# Designing a minibinder against HndA

The target was the NADP-reducing hydrogenase subunit HndA from Anaerohalosphaera lusitana.

Target sequence: MFRRKKKLEITICMGSSCFSRGSRDSLEVLQKYLEEEGLEEKVDLRGALCMGNCKKGPNMVVSDEEYENVTPGTVVDIVKHHLERK

Starting binder sequence: SLRQRFVFVMIPKEIVRQEADVELPAEDGNPARFYVEDGDYRVEVVVDGRTATAVFTPEEVDRELREHPEAGYVNAPVAVWVN

Predicted complex (target, then binder):
Amino acid sequence: MFRRKKKLEITICMGSSCFSRGSRDSLEVLQKYLEEEGLEEKVDLRGALCMGNCKKGPNMVVSDEEYENVTPGTVVDIVKHHLERK
Amino acid sequence: SLRQRFVFVMIPKEIVRQEADVELPAEDGNPARFYVEDGDYRVEVVVDGRTATAVFTPEEVDRELREHPEAGYVNAPVAVWVN
């Protein structure tokens, strides 16, 4: 049996603080990018509640790396960087 | 094929603290349910006849309740799959 290739795991903070700071906009831009590039099957995207650093939010974790102050202007570049490392 | 979307359910903090089992509308109007089962907080949403469930640990919920006392609700993201 062949080992299944692991998807890139992305967690976006959607708790009340990050949500009010605009994490929804970054989510929408990221989902559009993944759809347009045909990358949806390479990514496991989830929303989480407060991860303990909301004052520096909106926060996102890709694999085990946490990113602060994630915006619609930076979110795709962050994810693309990880997809290229694979 | 199916695409992932997020539906948000804003659950009053009193309901969360009481660990009540309630039905409520999601932000988009779809029917949702909040309840506690097997020690985790669960939020179900029905979209196009399909049930999706998000599961949150007590640690996540406790942090949300503690760190954001000014908000009257917990904003729960529920991943759903739609055509």
């Amino acid at each position: 049996m062949f080992r299944r290739k692991k998807k890139l795991e992305i967690t976006i903070c959607m708790g009340s603080s990050c949500f009010s700071r605009g994490s929804r906009d970054s989510l929408e831009v990221l989902q559009k990018y993944l759809e347009e590039e045909g990358l949806e099957e390479k990514v496991d995207l989830r929303g989480a509640l407060c991860m303990g650093n909301c004052k520096k939010g909106p926060n996102m974790v890709v694999s085990d790396e946490e990113y602060e102050n994630v915006t619609p202007g930076t979110v795709v570049d962050i994810v693309k960087h990880h997809l290229e490392r694979k | 094929s199916l695409r992932q979307r997020f539906v948000f359910v804003m659950i009053p903090k009193e309901i969360v603290r009481q660990e009540a089992d309630v039905e409520l509308p999601a932000e988009d109007g779809n029917p949702a349910r909040f309840y506690v089962e097997d020690g985790d907080y669960r939020v179900e949403v029905v979209v196009d006849g399909r049930t999706a469930t998000a599961v949150f640990t007590p640690e996540e919920v406790d942090r949300e309740l503690r760190e954001h006392p000014e908000a009257g609700y917990v904003n729960a993201p529920v991943a759903v799959w739609v055509n």

All structures and binding effects described here were predicted by computation, not measured.

## 1. M10G, E60D and R63I

My read on binder substitutions M10G, E60D and R63I: probably no real difference in predicted affinity from the starting design, which remained the template for further changes. G10 gave up methionine's faint contact with target F19. In the binder's second helix, the shorter D60 lost the salt bridge to target R46 and only grazed target L49. I63 kept contact with target C50 but lost arginine's hydrogen bond to its backbone and the packing on target M51. These contacts seemed dispensable here.

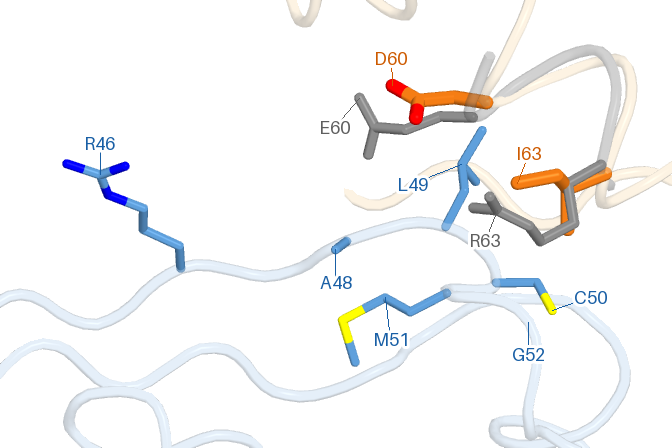
R63I and E60D near target R46, L49, C50 and M51, with old side chains gray, new ones orange and target residues blue. Only one of the repeated predictions is pictured each time, with dashes for its possible hydrogen bonds; some don't hold up in repeat predictions, and the text doesn't count them.

## 2. F6L and E60N

In the F6L/E60N variant, predicted recognition of the target was poorer. F6, on the binder's first strand, had packed against target L27, L45, R46 and G47. The variant could not be placed confidently, so its contacts were unknown. Since design 1 had tolerated losing the E60 salt bridge, replacing the broad aromatic ring with leucine was the likelier cause.

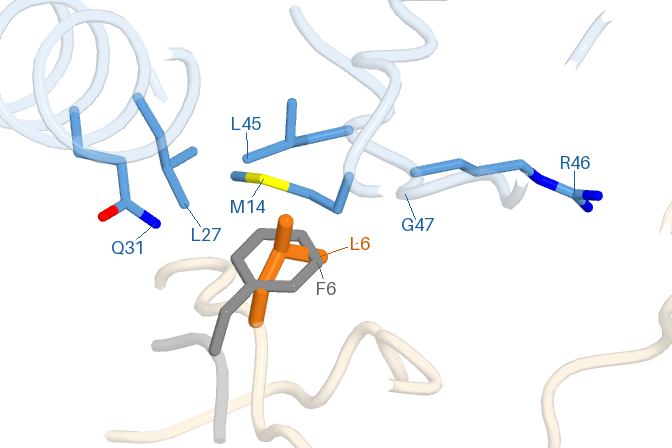
F6L beside target L27, Q31, L45, R46 and G47.

## 3. F6R and N75G

The F6R/N75G variant's predicted affinity sank far below the template's, and no reliable complex emerged. Arginine put a charge where the ring had met target L27 and L45. Glycine removed a sixth-strand side chain that had hydrogen-bonded to the backbone of target M14 and packed on target F19. Either change could have been responsible.

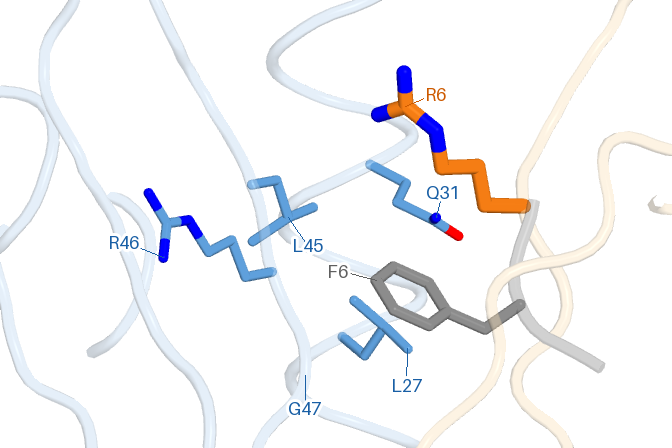
F6R beside target L27, Q31, L45, R46 and G47.

## 4. F56Y and H68N

Relative to the template, F56Y and H68N made the predicted interaction much stronger, and this design became the template. Y56, on the fifth strand, packed on target L49 as phenylalanine had. Loop residue H68 had rested against target S17, C50 and C54, whereas N68 packed on target S16 and hydrogen-bonded to the backbone of target S17. A small amide may have suited this serine-bearing stretch better than a ring, though neither substitution was tested alone.

Elsewhere, binder R3, E67 and P77 gained packing on target E35, G52 and A48, respectively, while binder E60 and R63 lost theirs on target L49 and C50.

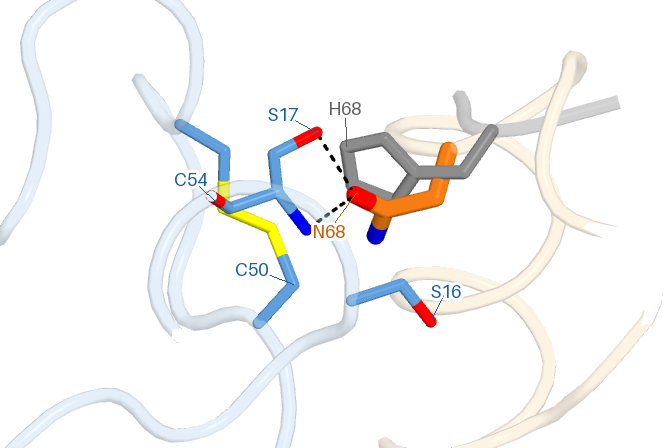
H68N beside target S16, S17, C50 and C54.

## 5. F6I and Y56L

My read on F6I with Y56L: probably a large loss in predicted affinity. Two aromatic rings went at once, one from the patch around target L27 and L45, the other from target L49. The binding arrangement was too uncertain to interpret, but both replacements were hydrophobic, suggesting that size or shape mattered at one or both sites.

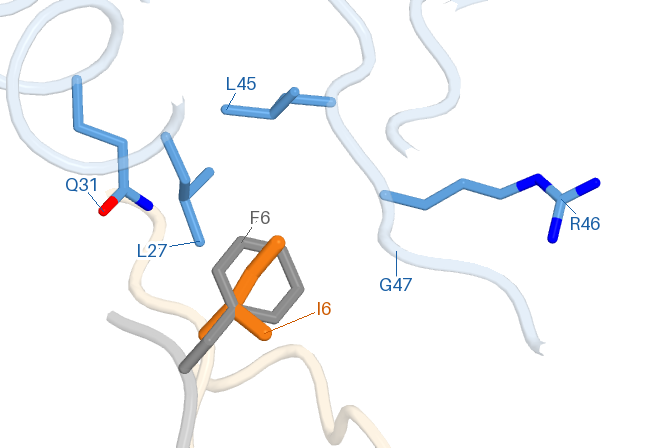
F6I beside target L27, Q31, L45, R46 and G47.

## 6. R63V and A76R

In the R63V/A76R variant, predicted recognition was much poorer. V63 only brushed target C50 and G52, losing the backbone hydrogen bond and the packing on target M51. R76, on the sixth strand, pressed on target L49, which alanine had scarcely reached. Binder N75 gained a backbone hydrogen bond to target S16, but binder Q4 and F6 lost their hold on target L45, and binder R3 its packing on target E35. Because R63I had been tolerated in design 1, the bulky R76 may have shifted the binder.

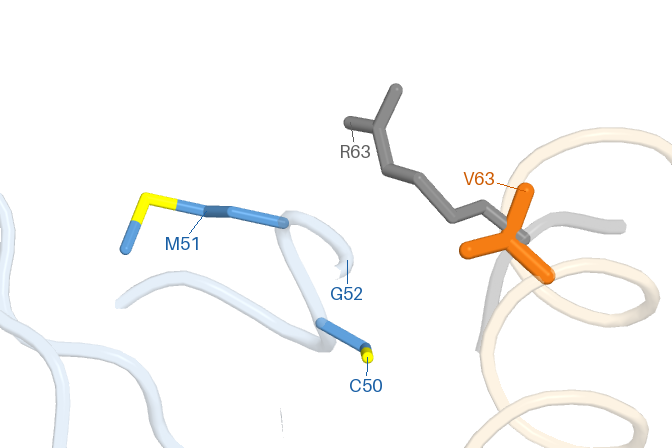
R63V beside target C50, M51 and G52.

## 7. F6Y and P77N

The F6Y/P77N variant's predicted affinity fell below the template's. Y6 kept target L27 and Q31 and hydrogen-bonded to the backbone of target L45, but no longer packed on target L45, R46 or G47. On the sixth strand, N77 kept proline's contacts with target M14 and G47 but lost A48. Binder Q4 and R63 also lost their hydrogen bonds to the target backbone at L45 and C50. The new hydroxyl may have competed with Q4, making its bond an exchange rather than an addition.

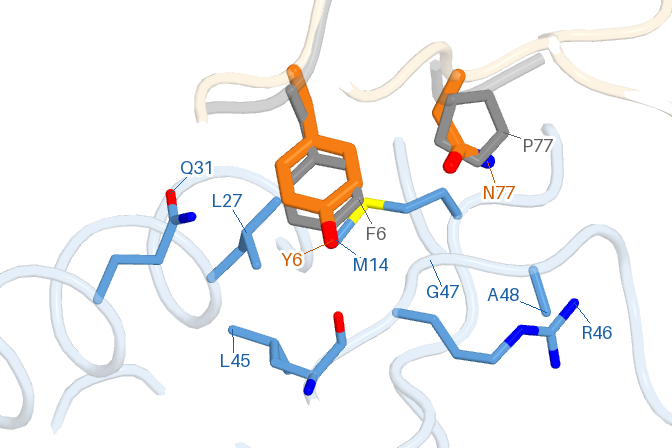
F6Y and P77N among target M14, L27, L45, G47 and A48.

## 8. D48R and V55T

Relative to the template, D48R and V55T made the predicted interaction stronger, and both were carried forward. Neither binder position, 48 in a loop or 55 on the fifth strand, touched the target consistently before or after. The contacts did not explain the gain.

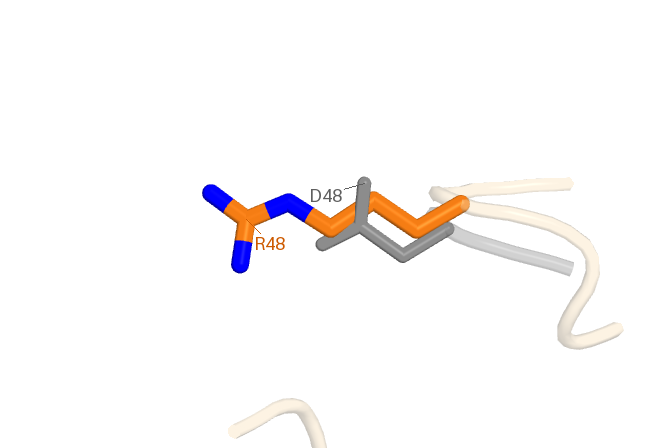
D48R, with no target residue close enough to draw.

## 9. F8L and R63M

My read on F8L with R63M: probably a loss in predicted affinity. On the first strand, L8 still touched target M14, F19 and R24, though leucine presumably covered them less fully than phenylalanine. M63 traded the hydrogen bond to target C50 and packing on M51 for contact with target G52, and binder F6 picked up target G47. The earlier tolerance of R63I pointed tentatively to the missing ring.

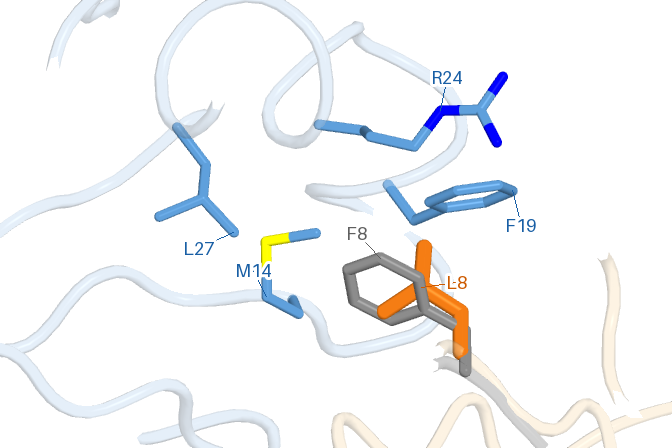
F8L beside target M14, F19, R24 and L27.

## 10. M10Q, P58A and A79S

In the M10Q/P58A/A79S variant, predicted recognition was better, and it became the template. M10, on the first strand, had packed on target F19, which Q10 only skimmed. Position 58 in the second helix and position 79 on the sixth strand made no lasting target contact in either form. The contacts offered no explanation, and no single substitution could be credited.

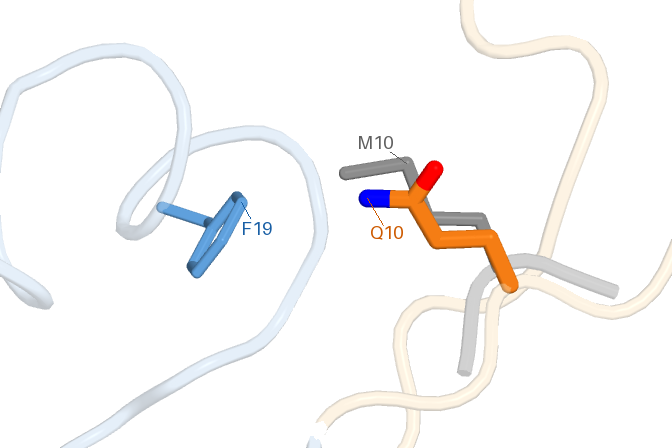
M10Q beside target F19.

## 11. F8N and E64D

The F8N/E64D variant's predicted affinity dropped far below the template's. The small, polar N8 kept only target F19, losing M14 and R24. From the second helix, E64 had hydrogen-bonded to the backbones of target S16 and C50 and to the S16 side chain. D64 still bonded to C50 and packed on target L49 and C50, but lost target G15 and S16. One carbon shorter, aspartate apparently could not span both sides. Binder P77 also lost target A48.

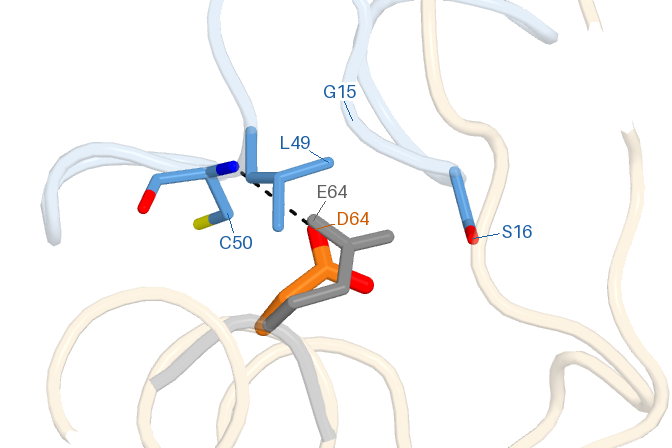
E64D beside target G15, S16, L49 and C50.

## 12. R3H, F6V and E27V

Relative to the template, R3H, F6V and E27V made the predicted interaction much weaker. On the first strand, H3 kept the packing on target E35 but replaced arginine's salt bridge to target E40 with a hydrogen bond. V6 reached only target L27, losing Q31, L45 and R46. In a binder loop, V27 gave up the salt bridge to target R24. An added hydrogen bond from binder N68 to target S17 evidently did not compensate.

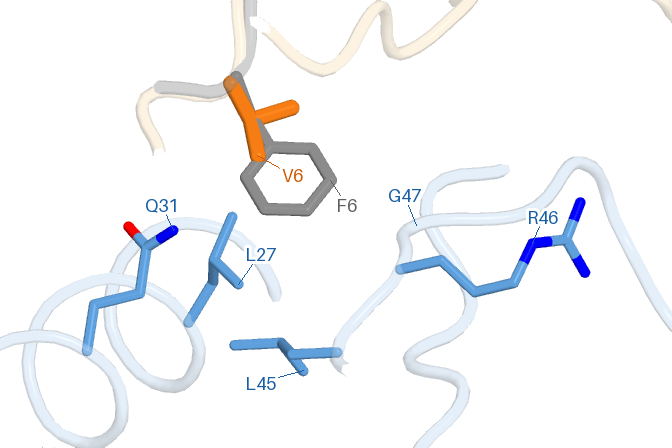
F6V beside target L27, Q31, L45, R46 and G47.

## 13. N75I and P77L

My read on N75I with P77L: probably a large loss in predicted affinity. I75 still packed on target F19, but its nonpolar side chain could not hydrogen-bond to the backbone of target M14. L77 kept M14 and reached target L27 while leaving target G47 and A48, and binder F6 lost target R46. Compact proline may have fitted against these small target residues better than leucine.

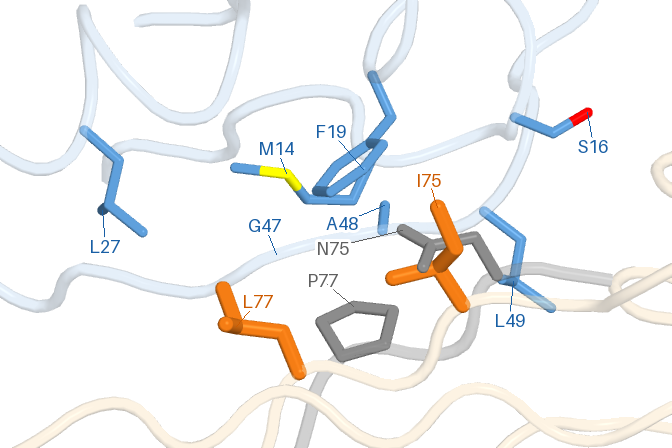
P77L and N75I among target M14, F19, L27, G47 and A48.

## 14. Q4E and E64Y

In the Q4E/E64Y variant, predicted recognition was much poorer, and the complex could not be modelled with confidence. Q4, on the first strand, had bonded to target Q31 and the backbone of target L45; glutamate lacked its side-chain hydrogen-bond donor. Tyrosine put a bulky ring where the E64 carboxylate had linked target S16 and C50. Either could have unseated the binder.

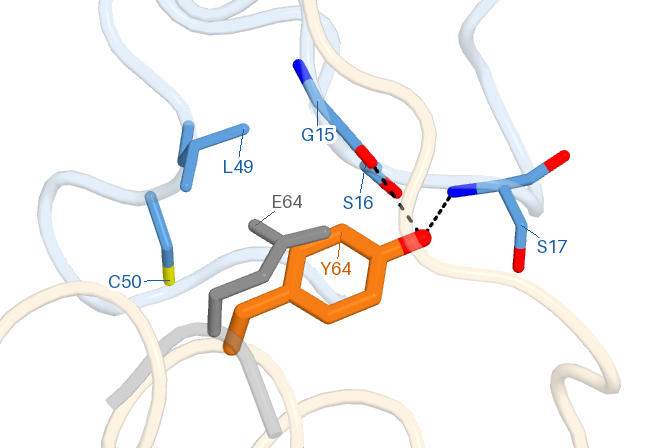
E64Y beside target G15, S16, S17, L49 and C50.

## 15. V16I, E64D and N75I

The V16I/E64D/N75I variant's predicted affinity fell far below the template's. Binder position 16, in the first helix, had no stable target contact either way. D64 again lost target G15 and S16, and I75 again lost the bond to target M14. Binder N68 gained packing on target S17, while binder P77 lost target A48. With F8 intact this time, the result strengthened the case for the hydrogen bonds at 64 and 75, without separating them.

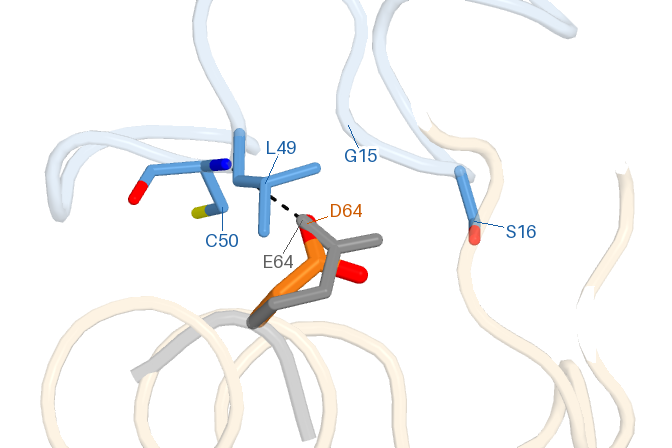
E64D beside target G15, S16, L49 and C50.

## 16. R3L and F6R

Relative to the template, R3L and F6R made the predicted interaction much weaker, leaving no dependable binding geometry. Leucine could not keep the salt bridge to target E40, and arginine again replaced the ring lying against target L27 and L45. The result echoed design 3, this time with N75 intact.

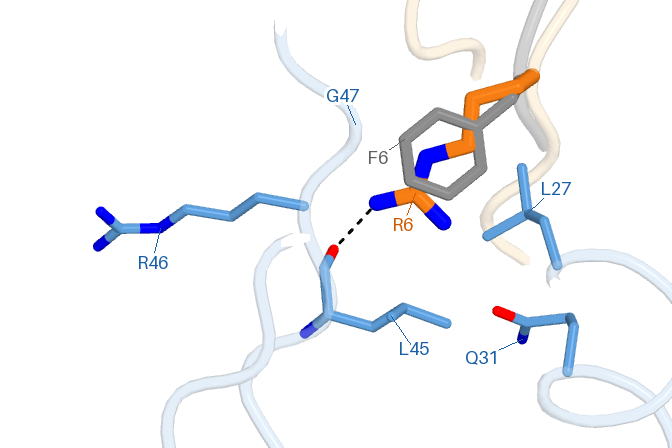
F6R beside target L27, Q31, L45, R46 and G47.

## What the predictions favored

Design 10 was the best overall, carrying M10Q, D48R, V55T, F56Y, P58A, H68N and A79S. Its interface was modelled confidently, and its predicted binding was far better than the starting design's.

Final binder sequence: SLRQRFVFVQIPKEIVRQEADVELPAEDGNPARFYVEDGDYRVEVVVRGRTATATYTAEEVDRELRENPEAGYVNAPVSVWVN

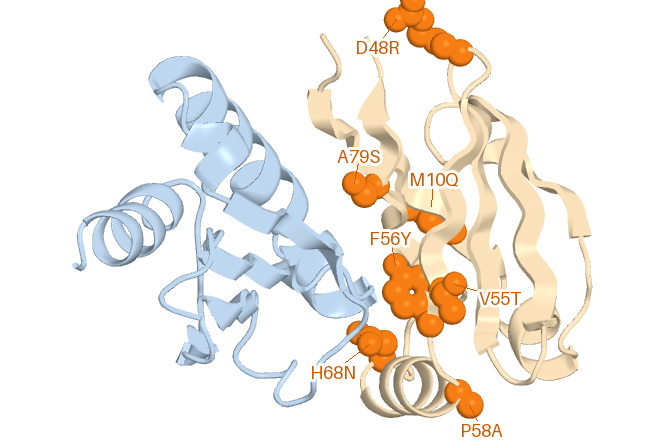
The whole final complex, with the target pale blue, the binder pale orange and side chains differing from the start as orange spheres.

Substitutions always came in groups, so each preference was an inference. The predictions favored phenylalanine at binder position 6, against target L27, Q31, L45 and R46, and at position 8, against target M14, F19 and R24. Every design that replaced either ring fared worse. They also favored an aromatic residue at 56 on target L49 and compact proline at 77 on target M14, G47 and A48.

Around this packing, the predictions favored polar side chains with the reach to bond to the target backbone: binder Q4 to L45, E64 to S16 and C50, N68 to S17, and N75 to M14. Binder R3 and E27 supplied complementary charges for target E40 and R24, while binder positions 10, 60 and 63 appeared more forgiving. The changes to avoid were smaller or more polar residues at 6 and 8, a shorter or bulkier residue at 64, loss of the amide at 75, and large side chains at 76 or 77.